# Minibinder against a bacterial DUF6998 domain protein: mutation notes

## Target and site

The target is a DUF6998 domain-containing protein from Bacteria; DUF stands for "domain of unknown function". The binder is a 63-residue minibinder with one long helix followed by a small sheet. Every structure and every outcome on this page is computed, judged from a model's view of the interface, and nothing has been measured.

Target sequence: MLSFEQIKRLYEEYIQIVHLEVEQFGCKATEVRHLIGRLGEFYCALKTEGTLSHRTNQHGFDVIGKDERKISVKTTAQKSGFITINPKTLDIADDLMILQFSDFEFEIIYYGPIKDVIGDSRTWEGKYELDLSKAKRLNK

Starting binder sequence: EELFEELKELFKELAKRYKSLGIKAELFPKSDDEYYLRFILKDGDKVEMRATKEGITITIKKK

Predicted starting complex, target first:
């Protein structure tokens, strides 16, 4: 179990690597999504004072909040578009946190019950598609 | 420990990605407690990343 201070250290280390890839490799933000996904999980755990699920438990949620609620984290580096939600996630996670990465920082687009967004999502090829603009309007 | 294992997995993932980008990267343990990822940028700068149970140290030597 990673501590709060260890997660904070990991967050800072991953941010350094994102800086390296963007500034030294010339990578676009969309080309560093492998780091941004994990960074988002760290951010969520720090923000909620929660704990990370083990990598072997990644089927549906990423963070356990201090109130024992299971949080699914979705990240994007795009300014517009949509995120996808696997229907299996609805049976496993309590909450959804959608994070947008810009200028090496995260913005919370939506944080709340995952079931509250499904009615506003399209269905395509067995998955829900939720526009970022709709998610932002549903947030609180 | 979990932090060091996370960092080793990160380095393995980075090495795979950098190879796919055409960057020659070397991934190796120095000891049970130290793990390295080294590569050379296209401008000749040398990057060395060192992982321990305490975190990552990144060193860049300009060409």
């Amino acid at each position: 179990m990673l501590s709060f201070e260890q997660i904070k250290r990991l967050y800072e280390e991953y941010i350094q690597i994102v800086h390296l890839e963007v500034e030294q490799f010339g990578c676009k933000a969309t080309e560093v999504r492998h780091l941004i996904g994990r960074l988002g999980e760290f951010y969520c755990a720090l923000k909620t004072e929660g704990t990370l699920s083990h990598r072997t438990n990644q089927h549906g949620f990423d963070v356990i909040g201090k109130d024992e609620r299971k949080i699914s984290v979705k990240t994007t580096a795009q300014k517009s578009g949509f995120i996808t939600i696997n229907p299996k996630t609805l049976d496993i996670a309590d909450d959804l946190m959608i994070l947008q990465f810009s200028d090496f920082e995260f913005e919370i687009i939506y944080y709340g019950p995952i079931k509250d967004v499904i009615g506003d999502s399209r269905t395509w090829e067995g998955k829900y598609e939720l526009d970022l603009s709709k998610a932002k309007r549903l947030n609180k | 420990e979990e932090l060091f294992e996370e960092l080793k997995e990160l380095f393995k993932e980075l090495a795979k990605r950098y190879k796919s980008l055409g960057i020659k990267a070397e991934l190796f343990p120095k000891s049970d407690d130290e793990y390295y990822l080294r590569f050379i940028l296209k401008d000749g700068d040398k990057v060395e990343m060192r992982a321990t149970k305490e975190g990552i140290t990144i060193t860049i030597k300009k060409k």

The site is mostly helical. One target helix offers a greasy stripe (Leu10, Ile17, Leu20, Phe25) edged by polar and charged residues (Gln6, Arg9, Glu13, Glu21, Gln24). Nearby lie target Glu31, His34 and Arg38, with Met1, Leu2 and Arg55 in loops.

The starting binder lays its helix along this surface. Binder Leu3, Leu7, Leu10 and Leu14 cover the greasy stripe, while binder Glu6 pairs with target Arg38 and Arg55. Binder Arg17 and Tyr18 both engage target Glu21. From the sheet side, binder Phe39 and Leu41 rest on target Phe25, and the backbones of binder Glu54 and Ile56 hydrogen-bond to target Arg9 and Glu13.

## Trial 1: R17S and M49W

Two mutations are made together. Arg17, on the binder helix, forms a salt bridge with target Glu21, and its side chain hydrogen-bonds to the backbone of target Glu31 and to target His34, which it also lies against. Met49, on strand 3, only grazes target Leu20.

Predicted affinity is lower, and the parent sequence stays as it was. The model finds no reliable bound arrangement, so new contacts cannot be read. Serine is too short and uncharged to replace arginine's salt bridge, and tryptophan adds bulk at position 49; either change, or both, may be responsible.

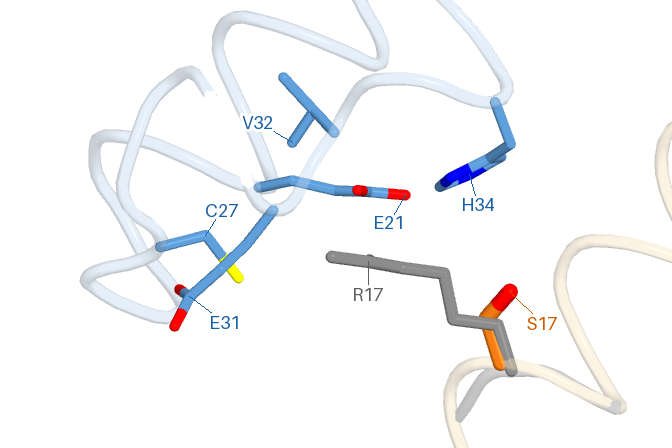
Close-up of R17S laid onto the parent's pose, near target Glu21, Cys27, Glu31, Val32 and His34, with the old side chain gray, the new one orange and the target's residues blue. Throughout, dashed lines are the polar contacts of just the one model drawn; the description keeps to bonds found in a majority of the models.

## Trial 2: E13W and I56E

Glu13 of the binder helix just reaches target Arg55. Ile56, on strand 4, sits against target Glu13 and hydrogen-bonds to it through its own backbone. The mutations replace the first with a large aromatic residue and the second with an acid.

The pair is predicted to be harmful and is not kept. Again the model offers no trustworthy pose. I56E puts a negative charge where the parent sequence meets the negative target Glu13, so repulsion is a plausible cause, but E13W is not separated from it.

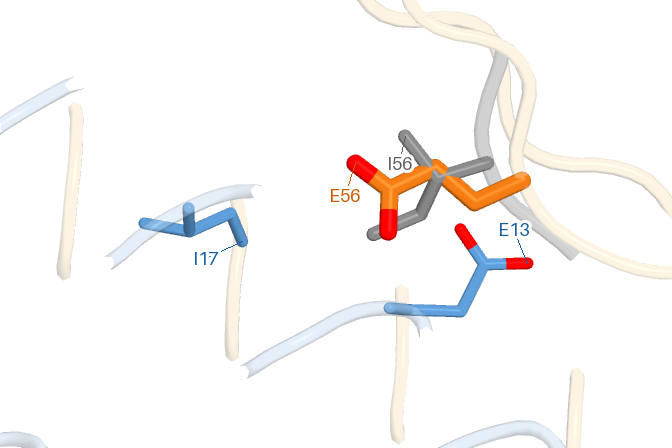
Close-up of I56E, with target Glu13 and Ile17.

## Trial 3: Y18H

Tyr18, late in the binder helix, hydrogen-bonds to target Glu21 and rests on both that residue and target Phe25. This single mutation swaps it for a smaller, still aromatic histidine.

The predicted effect is neutral, and tyrosine stays in the parent sequence. His18 keeps the hydrogen bond to target Glu21 but loses the packing. Around it, binder Leu14 gains contact with target Glu21 and Met49 with target Ile17, while Leu10 lets go of target Ile17 and Leu41 of target Gln24. Histidine's retained polar contact probably helps it stand in for tyrosine.

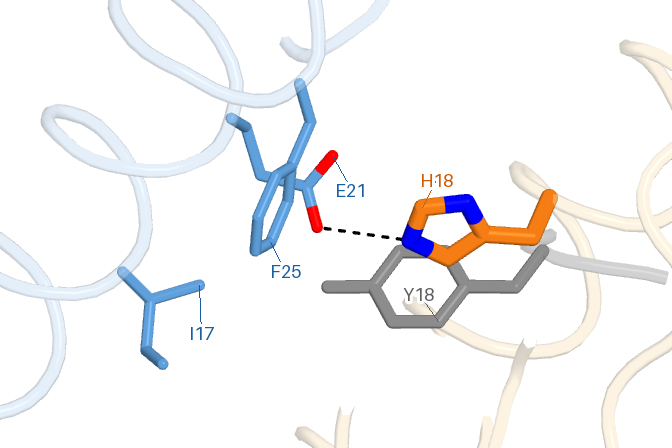
Close-up of Y18H, with target Ile17, Glu21 and Phe25.

## Trial 4: E6S and M49T

Glu6, near the start of the binder helix, forms salt bridges with target Arg38 and Arg55. Met49 makes its light contact with target Leu20. Both become smaller, polar, uncharged residues.

Predicted affinity drops, and neither mutation is carried forward. No dependable pose emerges from the model. Serine cannot pair its charge with the two target arginines because it has none, which may explain the loss, though M49T could also contribute.

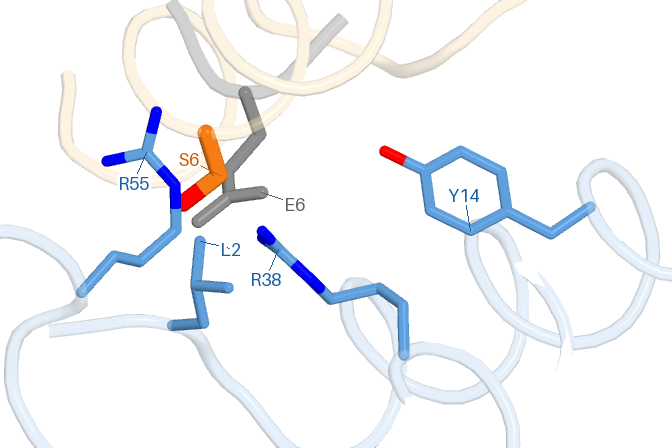
Close-up of E6S, with target Leu2, Tyr14, Arg38 and Arg55.

## Trial 5: I60W

Ile60, on strand 4, brushes target Leu20. The mutation puts a much larger aromatic side chain there.

It is predicted to be harmless, without a gain, so Ile60 remains. Trp60 now lies against target Leu20 and Gln24, and binder Glu6 gains a hydrogen bond to target Tyr14. However, the backbone hydrogen bond from binder Ile56 to target Glu13 disappears. The extra surface covered by tryptophan may be offset by that loss.

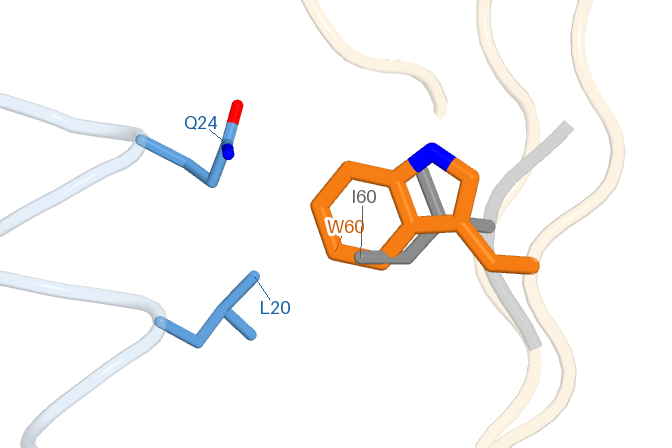
Close-up of I60W, with target Leu20 and Gln24.

## Trial 6: E9D and T57I

Neither Glu9, on the binder helix, nor Thr57, on strand 4, has a lasting contact with the target. E9D shortens an acidic side chain; T57I trades a polar one for a greasy one.

Predicted affinity is essentially unchanged, and the parent sequence stands. Asp9 forms a salt bridge with target Arg55, while Ile57 still meets nothing on the target. The contacts alone do not show why the added salt bridge brings no benefit.

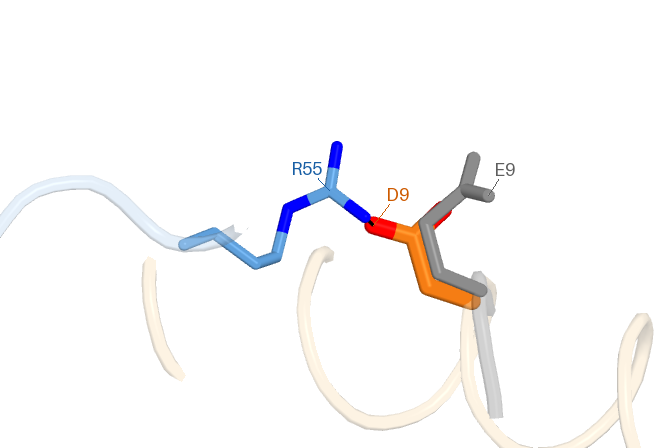
Close-up of E9D, with target Arg55.

## Trial 7: E1I and R17L

Glu1, at the binder's start, only skims target Gln6. Arg17 is again the residue bound to target Glu21, Glu31 and His34, this time replaced by leucine.

The combined effect is predicted to be neutral, and neither mutation is adopted. Leu17 merely grazes target Glu21, Glu31 and Val32, and Ile1 has no lasting contact. Elsewhere, binder Leu14 reaches target Leu35, Leu21 reaches target Glu31 and Val47 reaches target Phe25. In exchange, binder Leu10 loses target Ile17, Ile23 loses target Phe25 and Leu41 loses target Gln24. New greasy contacts may partly make up for arginine's lost polar ones, so losing those bonds does not by itself account for trial 1.

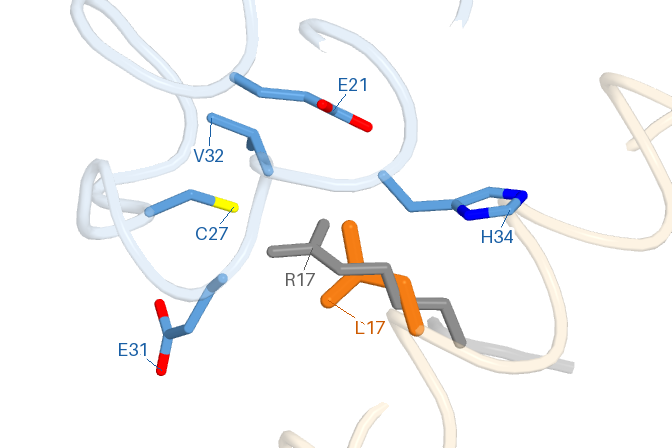
Close-up of R17L, with target Glu21, Cys27, Glu31, Val32 and His34.

## Trial 8: L21M and D32E

Leu21 lies at the end of the binder helix and Asp32 in a loop. Neither has a steady target contact in the parent sequence. Both mutations are conservative: one greasy residue for another, one acid for another.

Predicted affinity is higher, and both mutations enter the parent sequence. Met21 lightly touches target Phe25 and Cys27; Glu32 remains clear of the target. Such faint contacts do not really explain the improvement, and the two mutations are not tested apart.

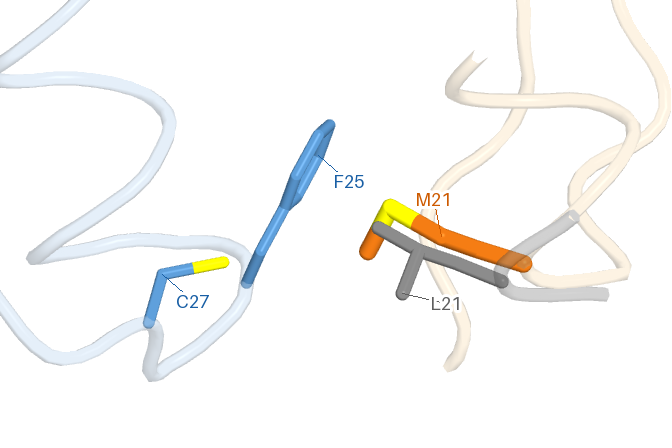
Close-up of L21M, with target Phe25 and Cys27.

## Trial 9: E2P

Glu2, in the first turn of the binder helix, uses its side chain to hydrogen-bond to the backbone of target Met1 and Leu2, and also rests on them. Proline removes both the charge and the means of making those bonds.

The mutation is predicted to be helpful and joins the parent sequence. Pro2 makes only slight contact with target Met1, Leu2 and Gln6, while binder Ile58 now sits against target Gln16. The gain comes despite lost hydrogen bonds, and the contacts leave it largely unexplained.

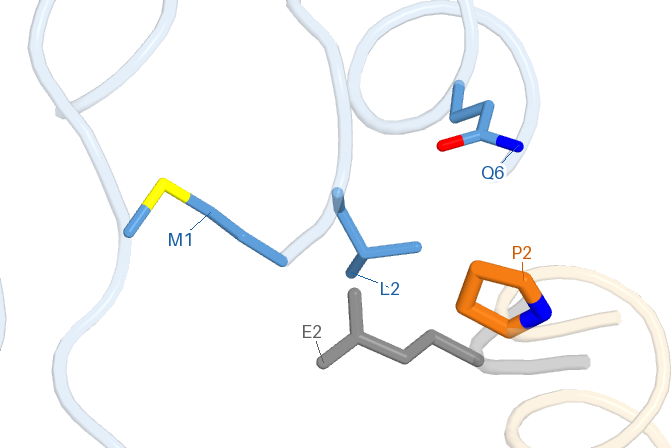
Close-up of E2P, with target Met1, Leu2 and Gln6.

## Trial 10: Y18W and L41Q

Tyr18 holds target Glu21 and Phe25 as before. Leu41, on strand 2, covers target Gln24 and Phe25. One mutation enlarges an aromatic residue; the other makes a greasy residue polar.

The predicted effect is negative, and the parent sequence is unchanged. Trp18 keeps its hydrogen bond to target Glu21 and adds target Leu20 to its packing. Gln41 hydrogen-bonds to target Gln24 but gives up target Phe25. Met21 and Phe39 gain contact with target Cys27 and Leu20, while Ile58 loses target Gln16. Polar glutamine is a poorer match for greasy Phe25, which may matter here, but the trial does not separate L41Q from Y18W.

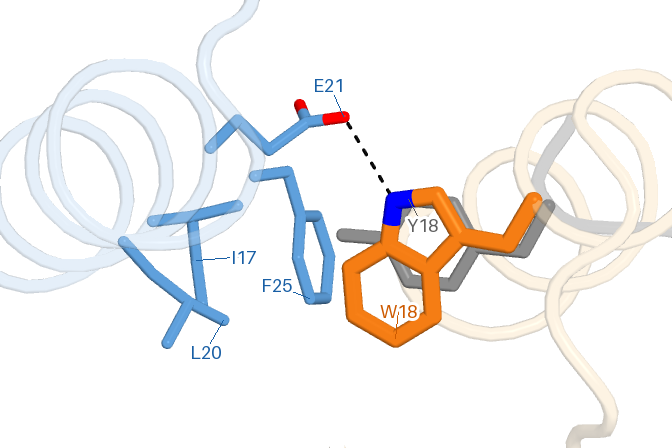
Close-up of Y18W, with target Ile17, Leu20, Glu21 and Phe25.

## Trial 11: E9N

Glu9 on the binder helix still has no steady partner. The mutation keeps a polar side chain but removes its charge.

No real change in affinity is predicted, and Glu9 stays. Asn9 also lacks a lasting contact, though binder Leu3 now touches target Arg9. With nothing gripping the target at this position, a small effect is unsurprising.

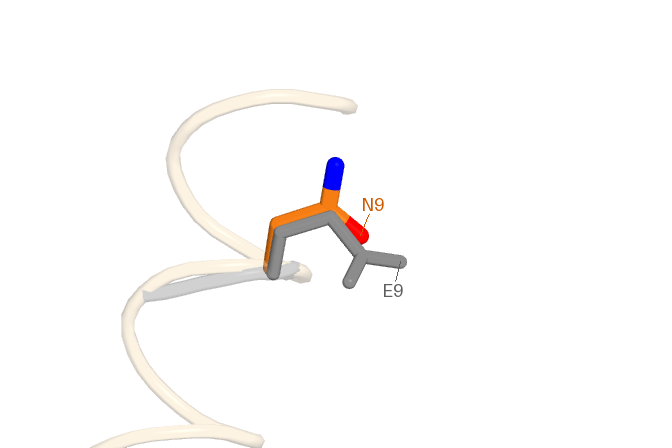
Close-up of E9N, with no target residue near enough to be drawn.

## Trial 12: L3F and Y35F

Leu3, in the first turn of the binder helix, sits on target Gln6 and Leu10. Tyr35, on strand 2, does not touch the target. Both positions become phenylalanine.

Predicted affinity is far higher, and both mutations are carried forward. Phe3 keeps target Gln6 and Leu10 and extends to target Arg9, whereas Phe35 remains away from the interface. The larger aromatic side chain at position 3 probably covers more of the target, but a contribution from Y35F cannot be excluded.

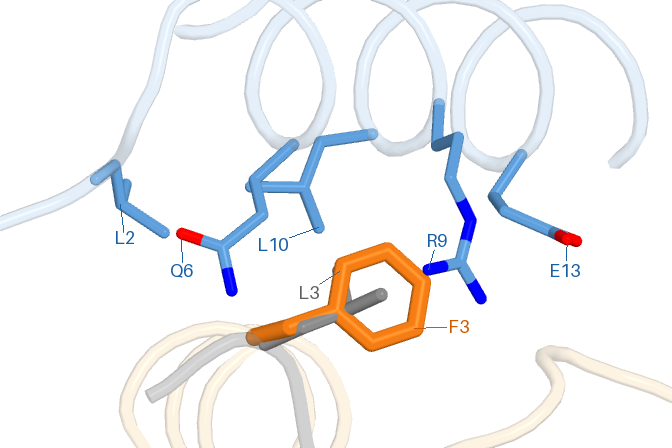
Close-up of L3F, with target Leu2, Gln6, Arg9, Leu10 and Glu13.

## Trial 13: F39T and V47I

Phe39, on strand 2, rests on target Phe25. Val47, on strand 3, has no steady target contact. The first mutation shrinks a greasy residue into a small polar one; the second slightly enlarges a greasy one.

The predicted effect is positive, and the parent sequence takes up both. Thr39 only grazes target Phe25, but Ile47 settles against target Leu20, Gln24 and Phe25. Binder Ile58 also gains target Leu20, while Met49 loses target Ile17. Isoleucine's added greasy surface plausibly outweighs what Phe39 gives up, although the pair is tested only together.

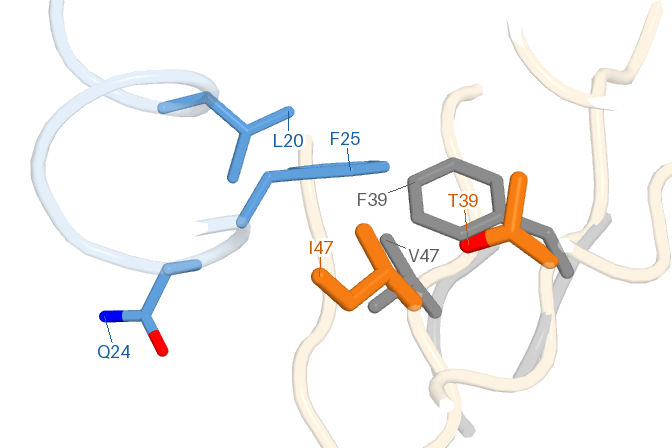
Close-up of V47I and F39T, with target Leu20, Gln24 and Phe25.

## Trial 14: I58F and K62Y

Ile58, on strand 4, lies against target Gln16 and Leu20. Lys62, near the binder's end, hydrogen-bonds to target Gln24. Both are replaced by aromatic residues.

This pair is predicted to be harmful, so Ile58 and Lys62 stay. Phe58 retains its contacts and adds target Ile17, but Tyr62 only brushes target Gln24. The lost hydrogen bond may contribute; the contacts do not settle which mutation does the damage.

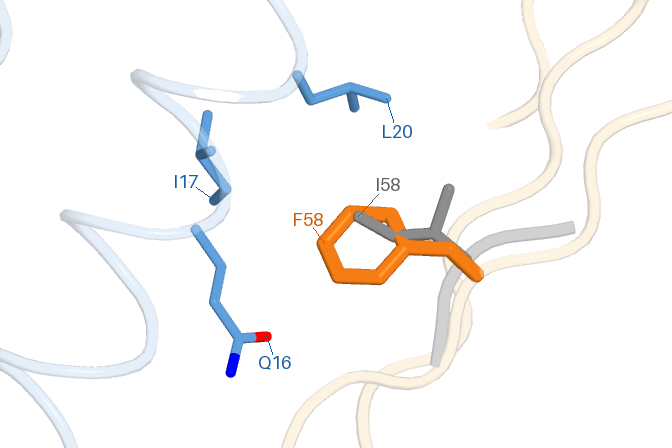
Close-up of I58F, with target Gln16, Ile17 and Leu20.

## Trial 15: E13Y and Y18H

Binder Glu13 has no steady contact in the current parent sequence, while Tyr18 still holds target Glu21 and Phe25. E13Y introduces an aromatic side chain, and Y18H returns in a new background.

Predicted affinity stays level, and neither mutation is retained. Tyr13 lies on target His34 and Leu35. His18 keeps both the hydrogen bond to target Glu21 and the packing on target Glu21 and Phe25. Binder Leu10, Leu14 and Arg17 gain target Ile17, Glu21 and Val32 respectively, but Ile47 loses target Leu20. That loss may offset some of the new contact.

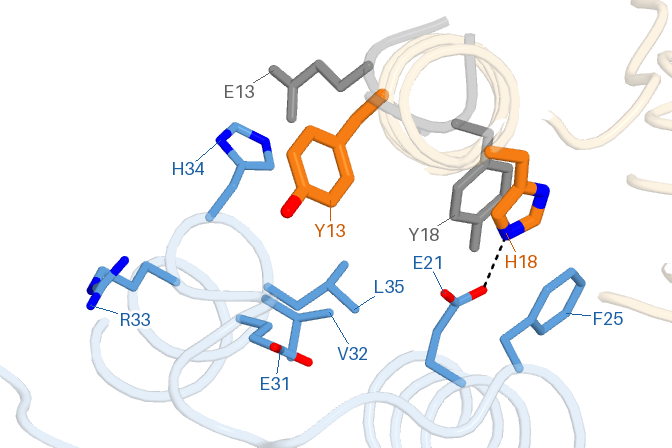
Close-up of Y18H and E13Y, with target Glu21, Phe25, Glu31, Val32, Arg33, His34 and Leu35.

## Trial 16: E9N

Glu9 is again without a steady target contact, and the same asparagine mutation is made in the updated parent sequence.

The result is once more predicted to be neutral, and glutamate remains. Asn9 finds no lasting partner either, consistent with a position that has little direct role.

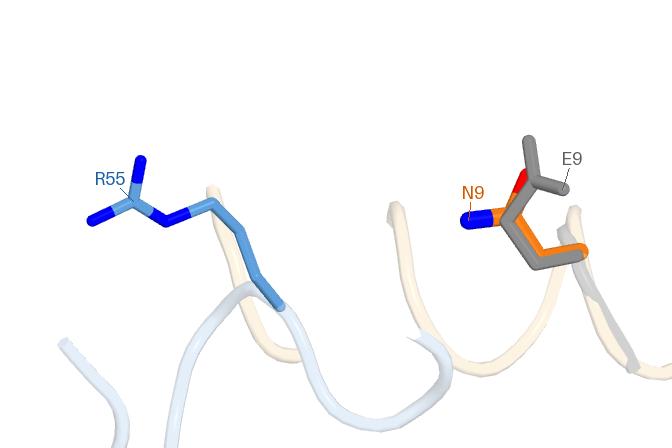
Close-up of E9N, with target Arg55.

## Final sequence

The best design is the parent sequence established in trial 13. It carries E2P, L3F, L21M, D32E, Y35F, F39T and V47I, and its predicted affinity is far higher than that of the starting binder.

Final binder sequence: EPFFEELKELFKELAKRYKSMGIKAELFPKSEDEFYLRTILKDGDKIEMRATKEGITITIKKK

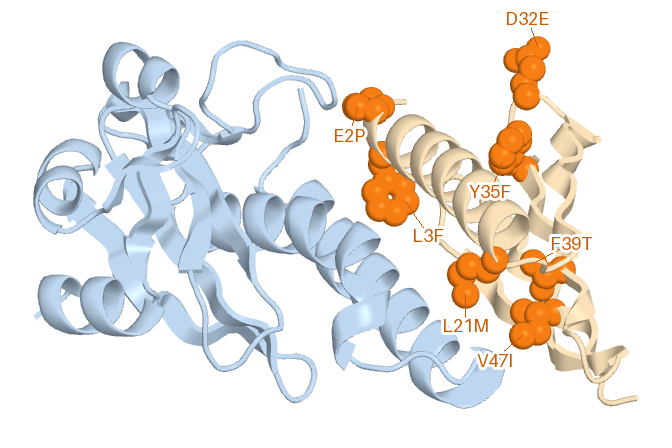
The whole final complex, with the target pale blue, the binder pale orange and the side chains that differ from the start shown as orange spheres.

## What this target wants from a binder

The predictions favor greasy side chains along the target's helical stripe. Position 3 suits a large aromatic residue over target Gln6, Arg9 and Leu10, with the caveat that L3F arrives alongside Y35F. Isoleucine at position 47 fits target Leu20, Gln24 and Phe25, though it is tested only with F39T. Leu7, Leu10, Leu14 and Leu41 supply further greasy contact; glutamine at 41 appears only in a losing pair.

Around that stripe, charge and polarity should match. Acidic Glu6 suits target Arg38, and an acid at position 56, beside target Glu13, is best avoided, though both warnings come from paired mutations. At position 18, tyrosine and histidine both keep the hydrogen bond to target Glu21 with similar predicted affinity. Arg17 makes several polar contacts, yet leucine is tolerated there alongside E1I, so arginine looks useful rather than essential.

It is prudent to keep Met49, Ile58 and Lys62, since mutations there occur only in losing pairs. Position 9 tolerates asparagine, and position 60 accepts tryptophan without a gain. Proline at position 2 is the one improvement isolated as a single mutation, and it is a useful caution: more contacts do not always mean higher predicted affinity.